# Interface variation in a nanobody designed against an Anaerococcus S4 domain protein

The target is an S4 domain protein from Anaerococcus.

Target sequence: MRLDNLVSEFVNLSRSKAQTLIKRRLIKVNYQIIDNPSKIVEENSLISIRREGRFIFDKVIGKSKKDNYHIEYRKYK

Starting nanobody, numbered sequentially along the chain: QVQLQESGGGLVQAGGSLRLSCAASGNPEEDNDMGWYRQAPGKEREFVAAIILPDKINYADSVKGRFTISRDNAKNTVYLQMNSLKPEDTAVYYCASNAGDYWGQGTQVTVSS

Modelled complex:
């Protein structure tokens, strides 16, 4: 799953705005800053978004016709 | 607030071993992610290892096969077993939680050649 899609879903932003947050180094994946919006993130990954909290990407549960994915995730403060 | 206390640092010869401990107190258990960073003089803090929920463990490439992270949930304590230590492992080691947003005061590890 691309990081920009996950961030866009987690904070309810356009993909363009999510890419901006990632390039500003405001995102950690599994304790490491990731500034590549196209980074592939595995299921059961911890994503931290500055000022938004922490998210666990649990799993992909489906795919729509527009290459949109349906995912399960949990949010922590 | 979560409080993190590192211990177990010291001076060791190259090839030796140390075990670091990190005790978490305050409100630690809900989030369950804990890990380690290190910082050598004049360098940026770097990631070492973390236990990510539920069972995912992540290591930096530079320590894979030499360092092992483990956890005792009953004590809210995380350990870093460091084997085959090298002079380049010399750093202050910081315990971290909350995806790296909280960290302790650090414990010095010095590896002599």
């Amino acid at each position: 799953m691309r990081l920009d899609n996950l961030v866009s879903e987690f904070v309810n932003l356009s993909r363009s705005k999510a890419q901006t947050l990632i390039k500003r180094r405001l995102i950690k994946v599994n304790y490491q800053i990731i500034d590549n919006p196209s980074k592939i993130v595995e299921e059961n990954s911890l994503i931290s978004i500055r000022r938004e909290g922490r998210f666990i990407f649990d799993k992909v549960i489906g795919k729509s016709k527009k290459d949109n994915y349906h995912i399960e995730y949990r949010k922590y403060k | 607030q979560v409080q993190l206390q590192e211990s177990g640092g010291g001076l060791v010869q190259a090839g030796g071993s140390l075990r670091l401990s990190c005790a978490a107190s305050g409100n630690p258990e809900e989030d369950n992610d804990m890990g380690w960073y290190r910082q050598a003089p004049g360098k940026e803090r770097e990631f070492v290892a973390a236990i990510i929920l539920p069972d995912k463990i992540n290591y930096a490439d530079s320590v894979k096969g030499r360092f092992t992270i483990s956890r005792d949930n009953a004590k809210n304590t995380v350990y870093l077993q460091m084997n085959s230590l090298k002079p380049e492992d010399t750093a202050v080691y910081y315990c971290a939680s909350n995806a790296g947003d909280y960290w302790g005061q650090g414990t010095q590890v010095t590896v002599s050649s």

All structures and effects on binding are computed, not measured, and reflect how a structure prediction model judges each interface.

## The CDR3 loop and its neighbours

Assuming the binder acquires the swaps proline 28 to threonine, leucine 53 to proline, glycine 100 to aspartate and aspartate 101 to glutamate, the complex is predicted to be more stable. Binder Asp100 replaces a backbone hydrogen bond to target Lys28 with salt bridges to target Lys28 and Arg50, while position 101 gives up its own bridge. Binder Thr28 and Pro53 make no lasting contact, but Asp31, Tyr37 and Asn58 gain contacts with target Tyr76, Lys28 and Asn30, respectively. Charge pairing may contribute, although no swap is isolated. This mutant becomes the reference, the design on which further swaps are made.

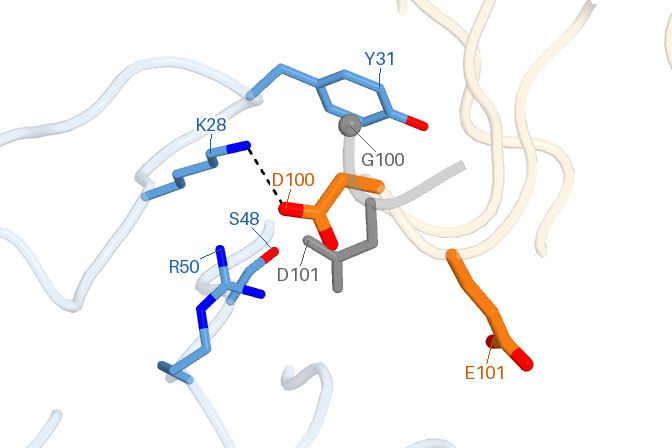
Glycine 100 to aspartate and aspartate 101 to glutamate near target Lys28 and Arg50, with old side chains gray, new ones orange and target residues blue. These views use one predicted model apiece and draw its polar contacts as dashes; the text counts only contacts that most of the models share.

The next mutant combines aspartate 31 to glutamate, isoleucine 52 to valine and aspartate 100 to glutamate, and is predicted to bind far more loosely than the reference. It cannot be placed reliably on the target, so only the old contacts offer clues. Valine may weaken packing on target Asn30 and Leu46, and the longer acids may fit poorly despite conserving charge.

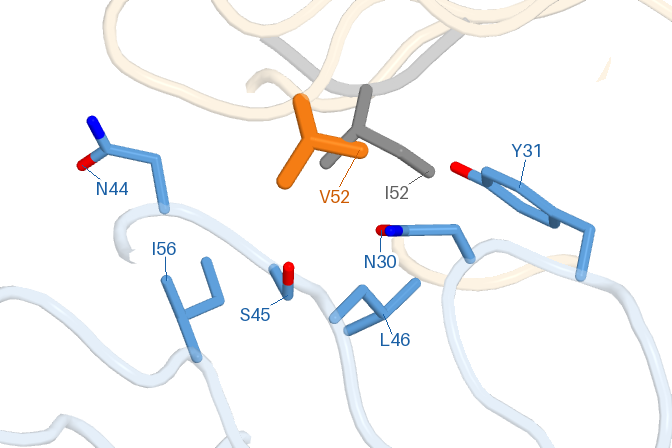
Isoleucine 52 to valine beside target Asn30, Tyr31 and Leu46.

The mutant with aspartate 33 to asparagine, lysine 56 to glycine, alanine 96 to serine and asparagine 98 to valine loses much of its predicted affinity. No dependable binding mode emerges. In the reference, binder Asp33 pairs with target Arg54 and binder Lys56 with target Glu42, so removing both binder charges is a plausible cause.

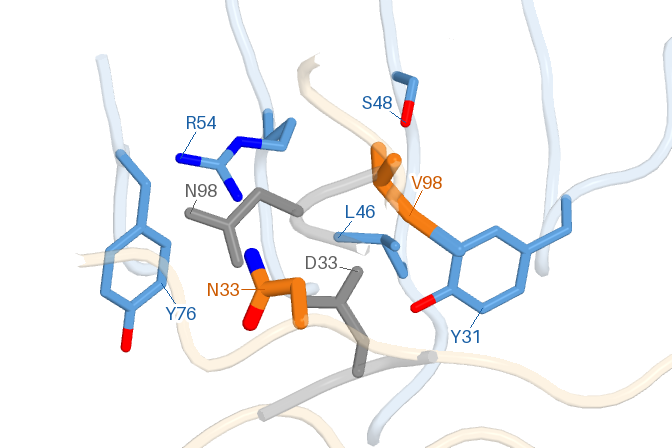
Aspartate 33 to asparagine and asparagine 98 to valine near target Tyr31 and Arg54.

If the binder takes on aspartate 31 to isoleucine, proline 54 to aspartate, isoleucine 57 to threonine and aspartate 100 to glycine, the complex is expected to be about as stable as before. Binder positions 100 and 56 lose their salt bridges. In possible compensation, binder Asp54 pairs with target Arg74, albeit near the like charge of target Asp58, and binder Asn32 and Pro53 settle against target Tyr76 and Ile56. These swaps are not carried forward.

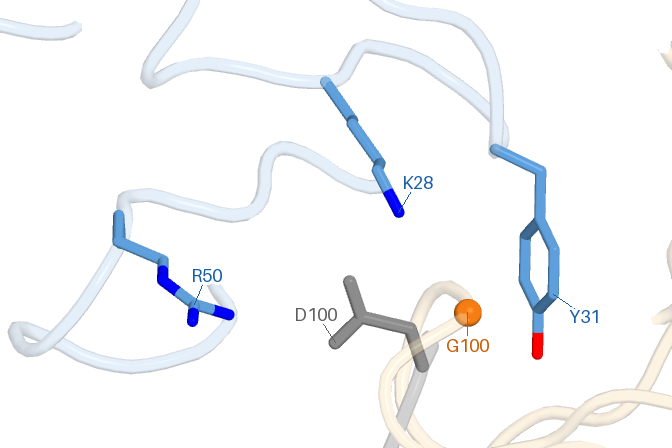
Aspartate 100 to glycine near target Lys28, Tyr31 and Arg50.

Glycine 35 to alanine, tyrosine 59 to phenylalanine, alanine 96 to tyrosine and asparagine 98 to serine are evaluated together, giving a far looser predicted binder. Its position on the target is uncertain. Binder Gly35 and Ala96 only graze target Tyr31 in the reference, and enlarging them may crowd that ring.

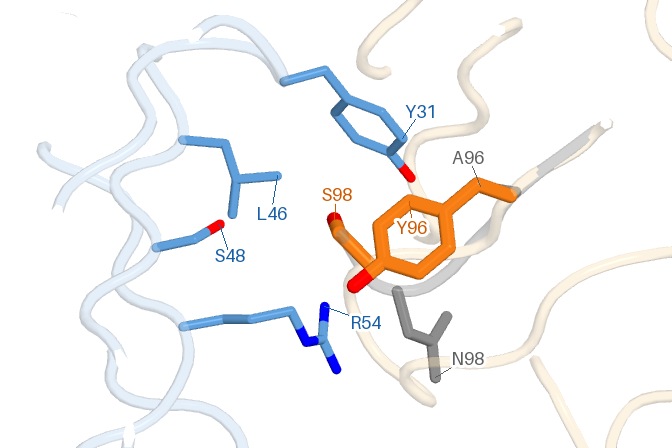
Asparagine 98 to serine and alanine 96 to tyrosine, overlaid on the reference pose near target Tyr31 and Arg54.

The mutant carrying asparagine 58 to serine, alanine 96 to leucine and aspartate 100 to tyrosine suffers a large loss of computed affinity. The model finds no convincing arrangement. Serine may be too short to reproduce the hydrogen bonds from binder Asn58 to target Gln32 and the Asn30 backbone, while the other swaps add bulk and remove a charge.

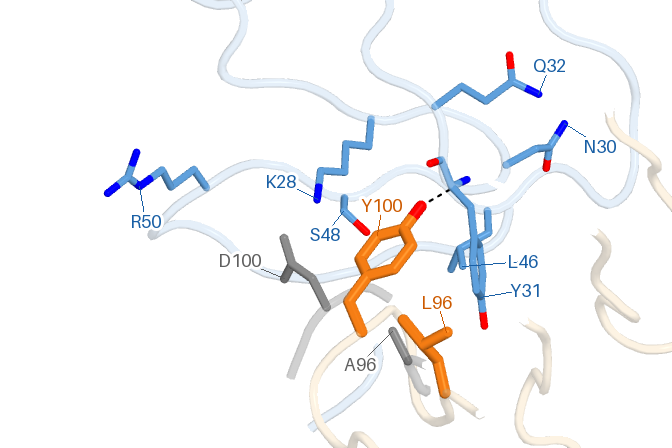
Aspartate 100 to tyrosine and alanine 96 to leucine near target Lys28, Tyr31 and Arg50.

## CDR2 and the surrounding contacts

Assuming the binder acquires aspartate 31 to isoleucine, methionine 34 to serine, isoleucine 52 to valine and aspartate 100 to glycine, the modelled complex is less stable. Binder Ser34 preserves the backbone hydrogen bond to target Tyr31, and binder Val52 still meets target Leu46 but trades Asn30 for Tyr31. The binder loses the salt bridges at position 100 and the hydrogen bonds of Asn58. Since Ile31 and Gly100 also occur in the earlier neutral mutant, a weakened CDR2 contact is a reasonable suspect, though the accompanying swaps differ.

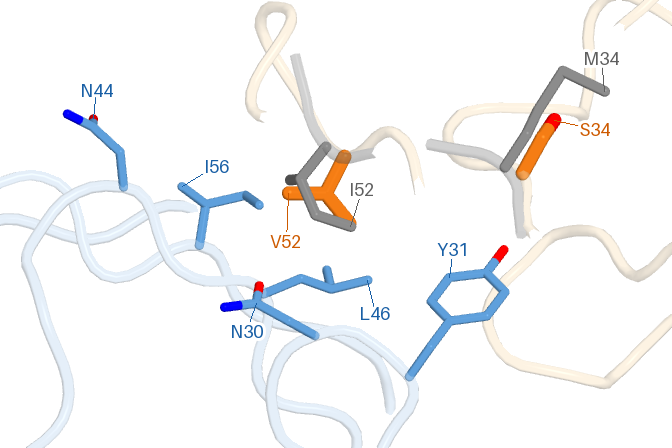
Isoleucine 52 to valine and methionine 34 to serine near target Asn30, Tyr31 and Leu46.

Next come lysine 56 to arginine, alanine 96 to leucine and alanine 99 to aspartate, and the resulting binder is predicted to be far looser than the reference. Its docking is unresolved. Arginine keeps the charge that complements target Glu42, which suggests a problem of shape, or of replacing the small alanines beside target Tyr31.

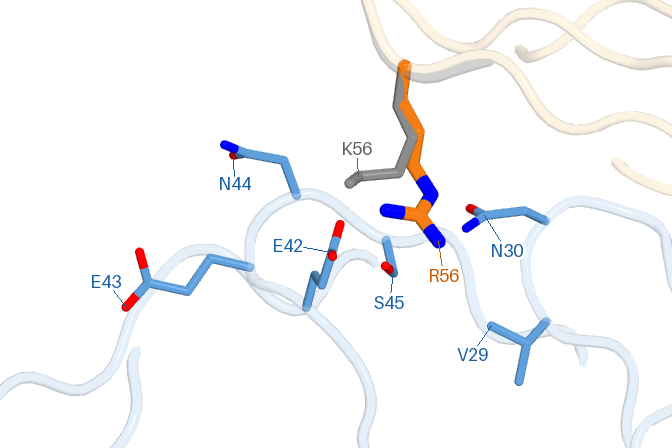
Lysine 56 to arginine, overlaid on the reference pose near target Asn30, Glu42 and Asn44.

The mutant with aspartate 33 to arginine, lysine 56 to histidine and aspartate 100 to phenylalanine drops sharply in predicted affinity. No trustworthy complex is obtained. Each swap removes a salt-bridging side chain, and binder Arg33 would probably face the like charge of target Arg54.

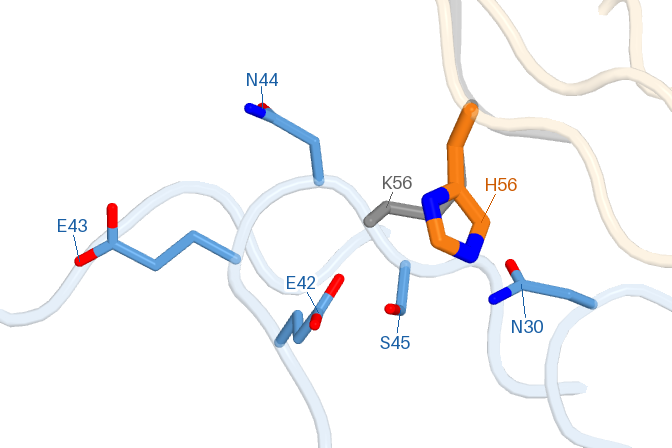
Lysine 56 to histidine, overlaid on the reference pose near target Glu42 and Asn44.

Should the binder receive isoleucine 52 to serine, lysine 56 to tyrosine and asparagine 98 to glutamine, the complex is expected to be far less stable. Its geometry is not reliably defined. Serine presumably offers too little nonpolar surface to target Leu46, and tyrosine cannot form a salt bridge with target Glu42.

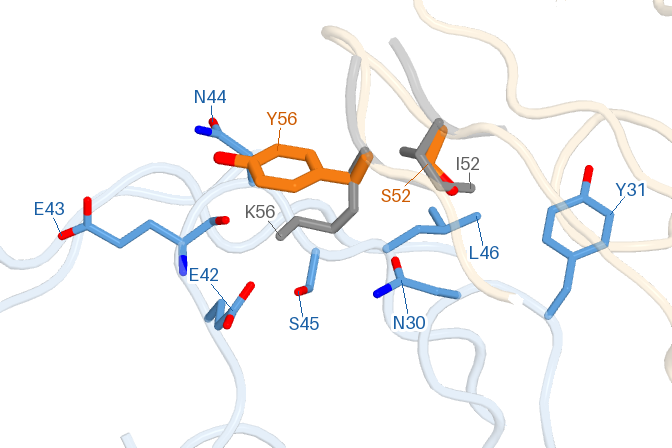
Lysine 56 to tyrosine and isoleucine 52 to serine, overlaid on the reference pose near target Glu42 and Leu46.

Combining aspartate 31 to glutamate, aspartate 33 to tryptophan, isoleucine 52 to tyrosine and tyrosine 59 to aspartate yields a far looser binder in the prediction. It has no credible placement. Binder positions 33 and 52 both rest against target Leu46 in the reference, where there may be too little room for two aromatic side chains.

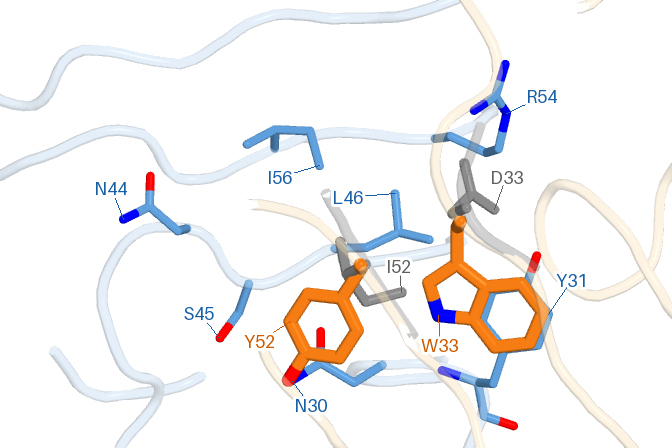
Isoleucine 52 to tyrosine and aspartate 33 to tryptophan, overlaid on the reference pose near target Tyr31, Leu46 and Arg54.

## CDR1 and the facing target strands

The mutant bearing aspartate 31 to isoleucine, asparagine 32 to histidine and methionine 34 to serine gains predicted affinity. Binder His32 lies against target Ile56, whereas Asn32 has no persistent partner. Binder Ser34 keeps the backbone bond to target Tyr31, position 31 leaves target Tyr76, and binder Asp100 loses its bridge to target Lys28. Ile31 and Ser34 also appear in an earlier, weaker mutant, so the packing of the histidine ring is the likeliest benefit, although other swaps confound that comparison. All three swaps pass into the new reference.

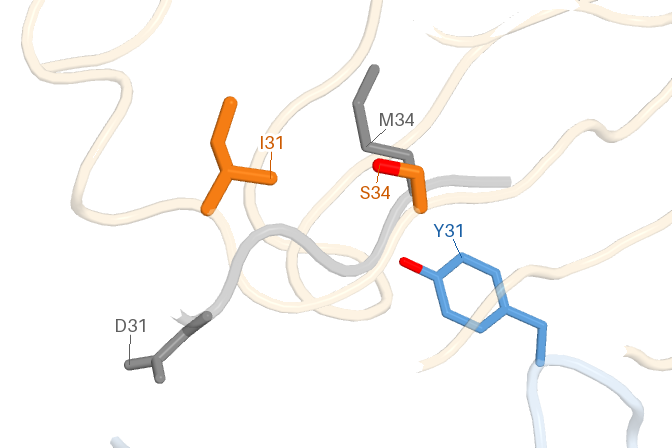
Aspartate 31 to isoleucine and methionine 34 to serine near target Tyr31, with the previous binder overlaid on the new pose.

Assuming this reference acquires glutamate 30 to serine, histidine 32 to tyrosine, serine 34 to methionine and isoleucine 57 to threonine, the complex is predicted to be less stable. Binder Tyr32 stays on target Ile56 and adds a hydrogen bond to target Arg74. Binder Lys56 exchanges its bond to the target Glu43 backbone for contact with target Ser45. These contacts do not readily explain the decline.

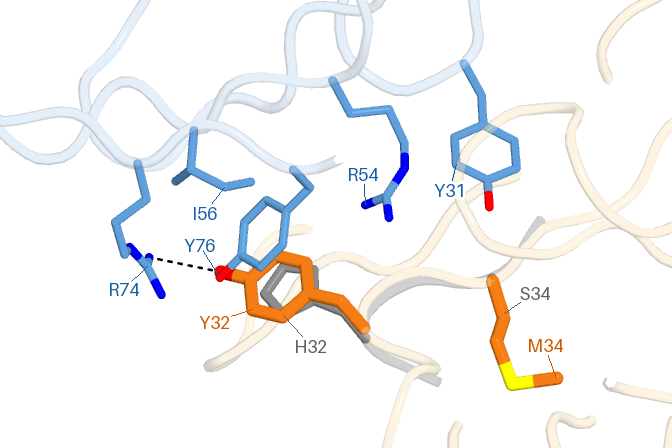
Histidine 32 to tyrosine and serine 34 to methionine near target Tyr31, Ile56 and Arg74.

The next swaps are aspartate 33 to glycine, alanine 50 to proline, asparagine 58 to arginine and serine 97 to glycine, and modelled binding is far looser than in the reference. No clear pose results. Glycine removes the side chain through which binder position 33 engages target Tyr31, Leu46 and Arg54, and proline may distort the binder strand beside target Tyr31.

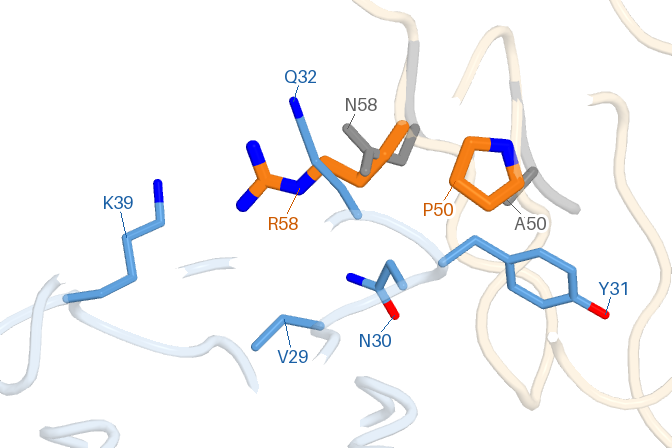
Asparagine 58 to arginine and alanine 50 to proline, overlaid on the reference pose near target Asn30, Tyr31 and Gln32.

The mutant with glutamate 30 to aspartate, histidine 32 to isoleucine, serine 34 to methionine and proline 53 to isoleucine loses a great deal of predicted affinity. Binder Ile32 contacts target Ile56 and Tyr76, and binder Asp100 regains its bridge to target Lys28. However, binder Lys56, Asn58 and Asn98 lose hydrogen bonds to target Glu43, Gln32 and Tyr31, respectively. These scattered losses may outweigh the local gains.

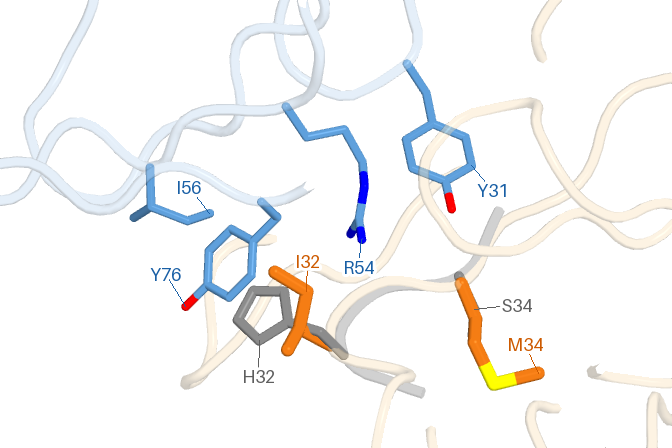
Histidine 32 to isoleucine and serine 34 to methionine near target Tyr31, Ile56 and Tyr76.

## Around target Tyr31 and Arg54

If the binder takes on aspartate 33 to tyrosine, isoleucine 52 to threonine and asparagine 58 to tyrosine, the computed complex is far less stable. The partners cannot be oriented with confidence. Bulky rings probably cannot reproduce the close polar contacts of binder Asp33 and Asn58, and threonine is a less hydrophobic partner for target Leu46.

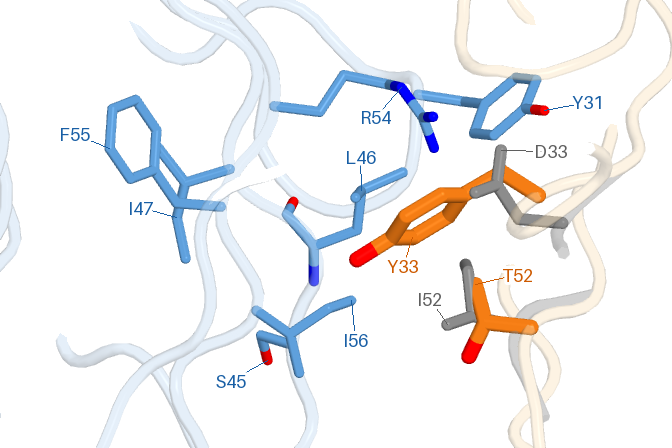
Aspartate 33 to tyrosine and isoleucine 52 to threonine, overlaid on the reference pose near target Tyr31, Leu46 and Arg54.

Aspartate 55 to proline, asparagine 98 to glutamate and alanine 99 to tryptophan together give a binder predicted to be far looser than the reference. Its binding mode remains undetermined. In the reference, binder Asn98 and Ala99 bond to target Tyr31 through their backbones and lie against target Arg54. Larger side chains may displace this segment, even though glutamate complements the arginine's charge.

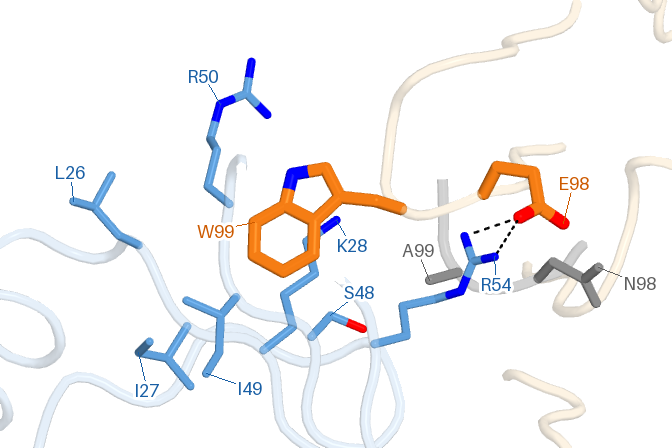
Alanine 99 to tryptophan and asparagine 98 to glutamate near target Lys28, Arg50 and Arg54.

## The interface as a whole

The best design combines proline 28 to threonine, leucine 53 to proline, glycine 100 to aspartate and aspartate 101 to glutamate with aspartate 31 to isoleucine, asparagine 32 to histidine and methionine 34 to serine. It is predicted to bind far better than the starting nanobody, and its interface is modelled with moderate confidence.

Final sequence: QVQLQESGGGLVQAGGSLRLSCAASGNTEEIHDSGWYRQAPGKEREFVAAIIPPDKINYADSVKGRFTISRDNAKNTVYLQMNSLKPEDTAVYYCASNADEYWGQGTQVTVSS

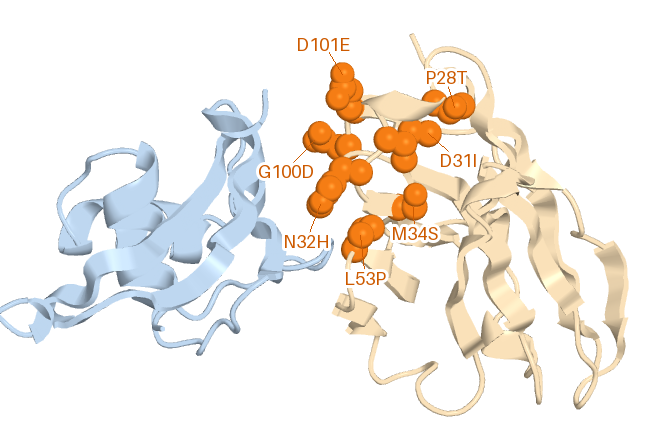
The final complex, with the target pale blue, the binder pale orange and side chains that differ from the start as orange spheres.

Because every mutant carries several swaps, preferences at single positions remain inferences. The predictions favor a binder that surrounds target Tyr31, using aromatic Tyr37 and Phe47, a small Ala50, and backbone hydrogen bonds from positions 33, 34, 98 and 99. They favor aspartate at binder position 33, where it also pairs with target Arg54, and histidine at 32 against target Ile56. In CDR2 they favor hydrophobic Ile52 against target Leu46, positive Lys56 opposite target Glu42, and the Asn58 amide beside target Asn30 and Gln32. An acid at binder position 100 is less clearly needed, since its salt bridges are not among the final design's steady contacts.

The predictions disfavor combinations that replace binder Asp33, Lys56, Asn58 or Asn98, make Ile52 smaller or aromatic, or enlarge Ala96 or Ala99. Extra contacts at the edge of the site do not appear to repay the loss of hydrogen bonds around target Tyr31 and its neighbours.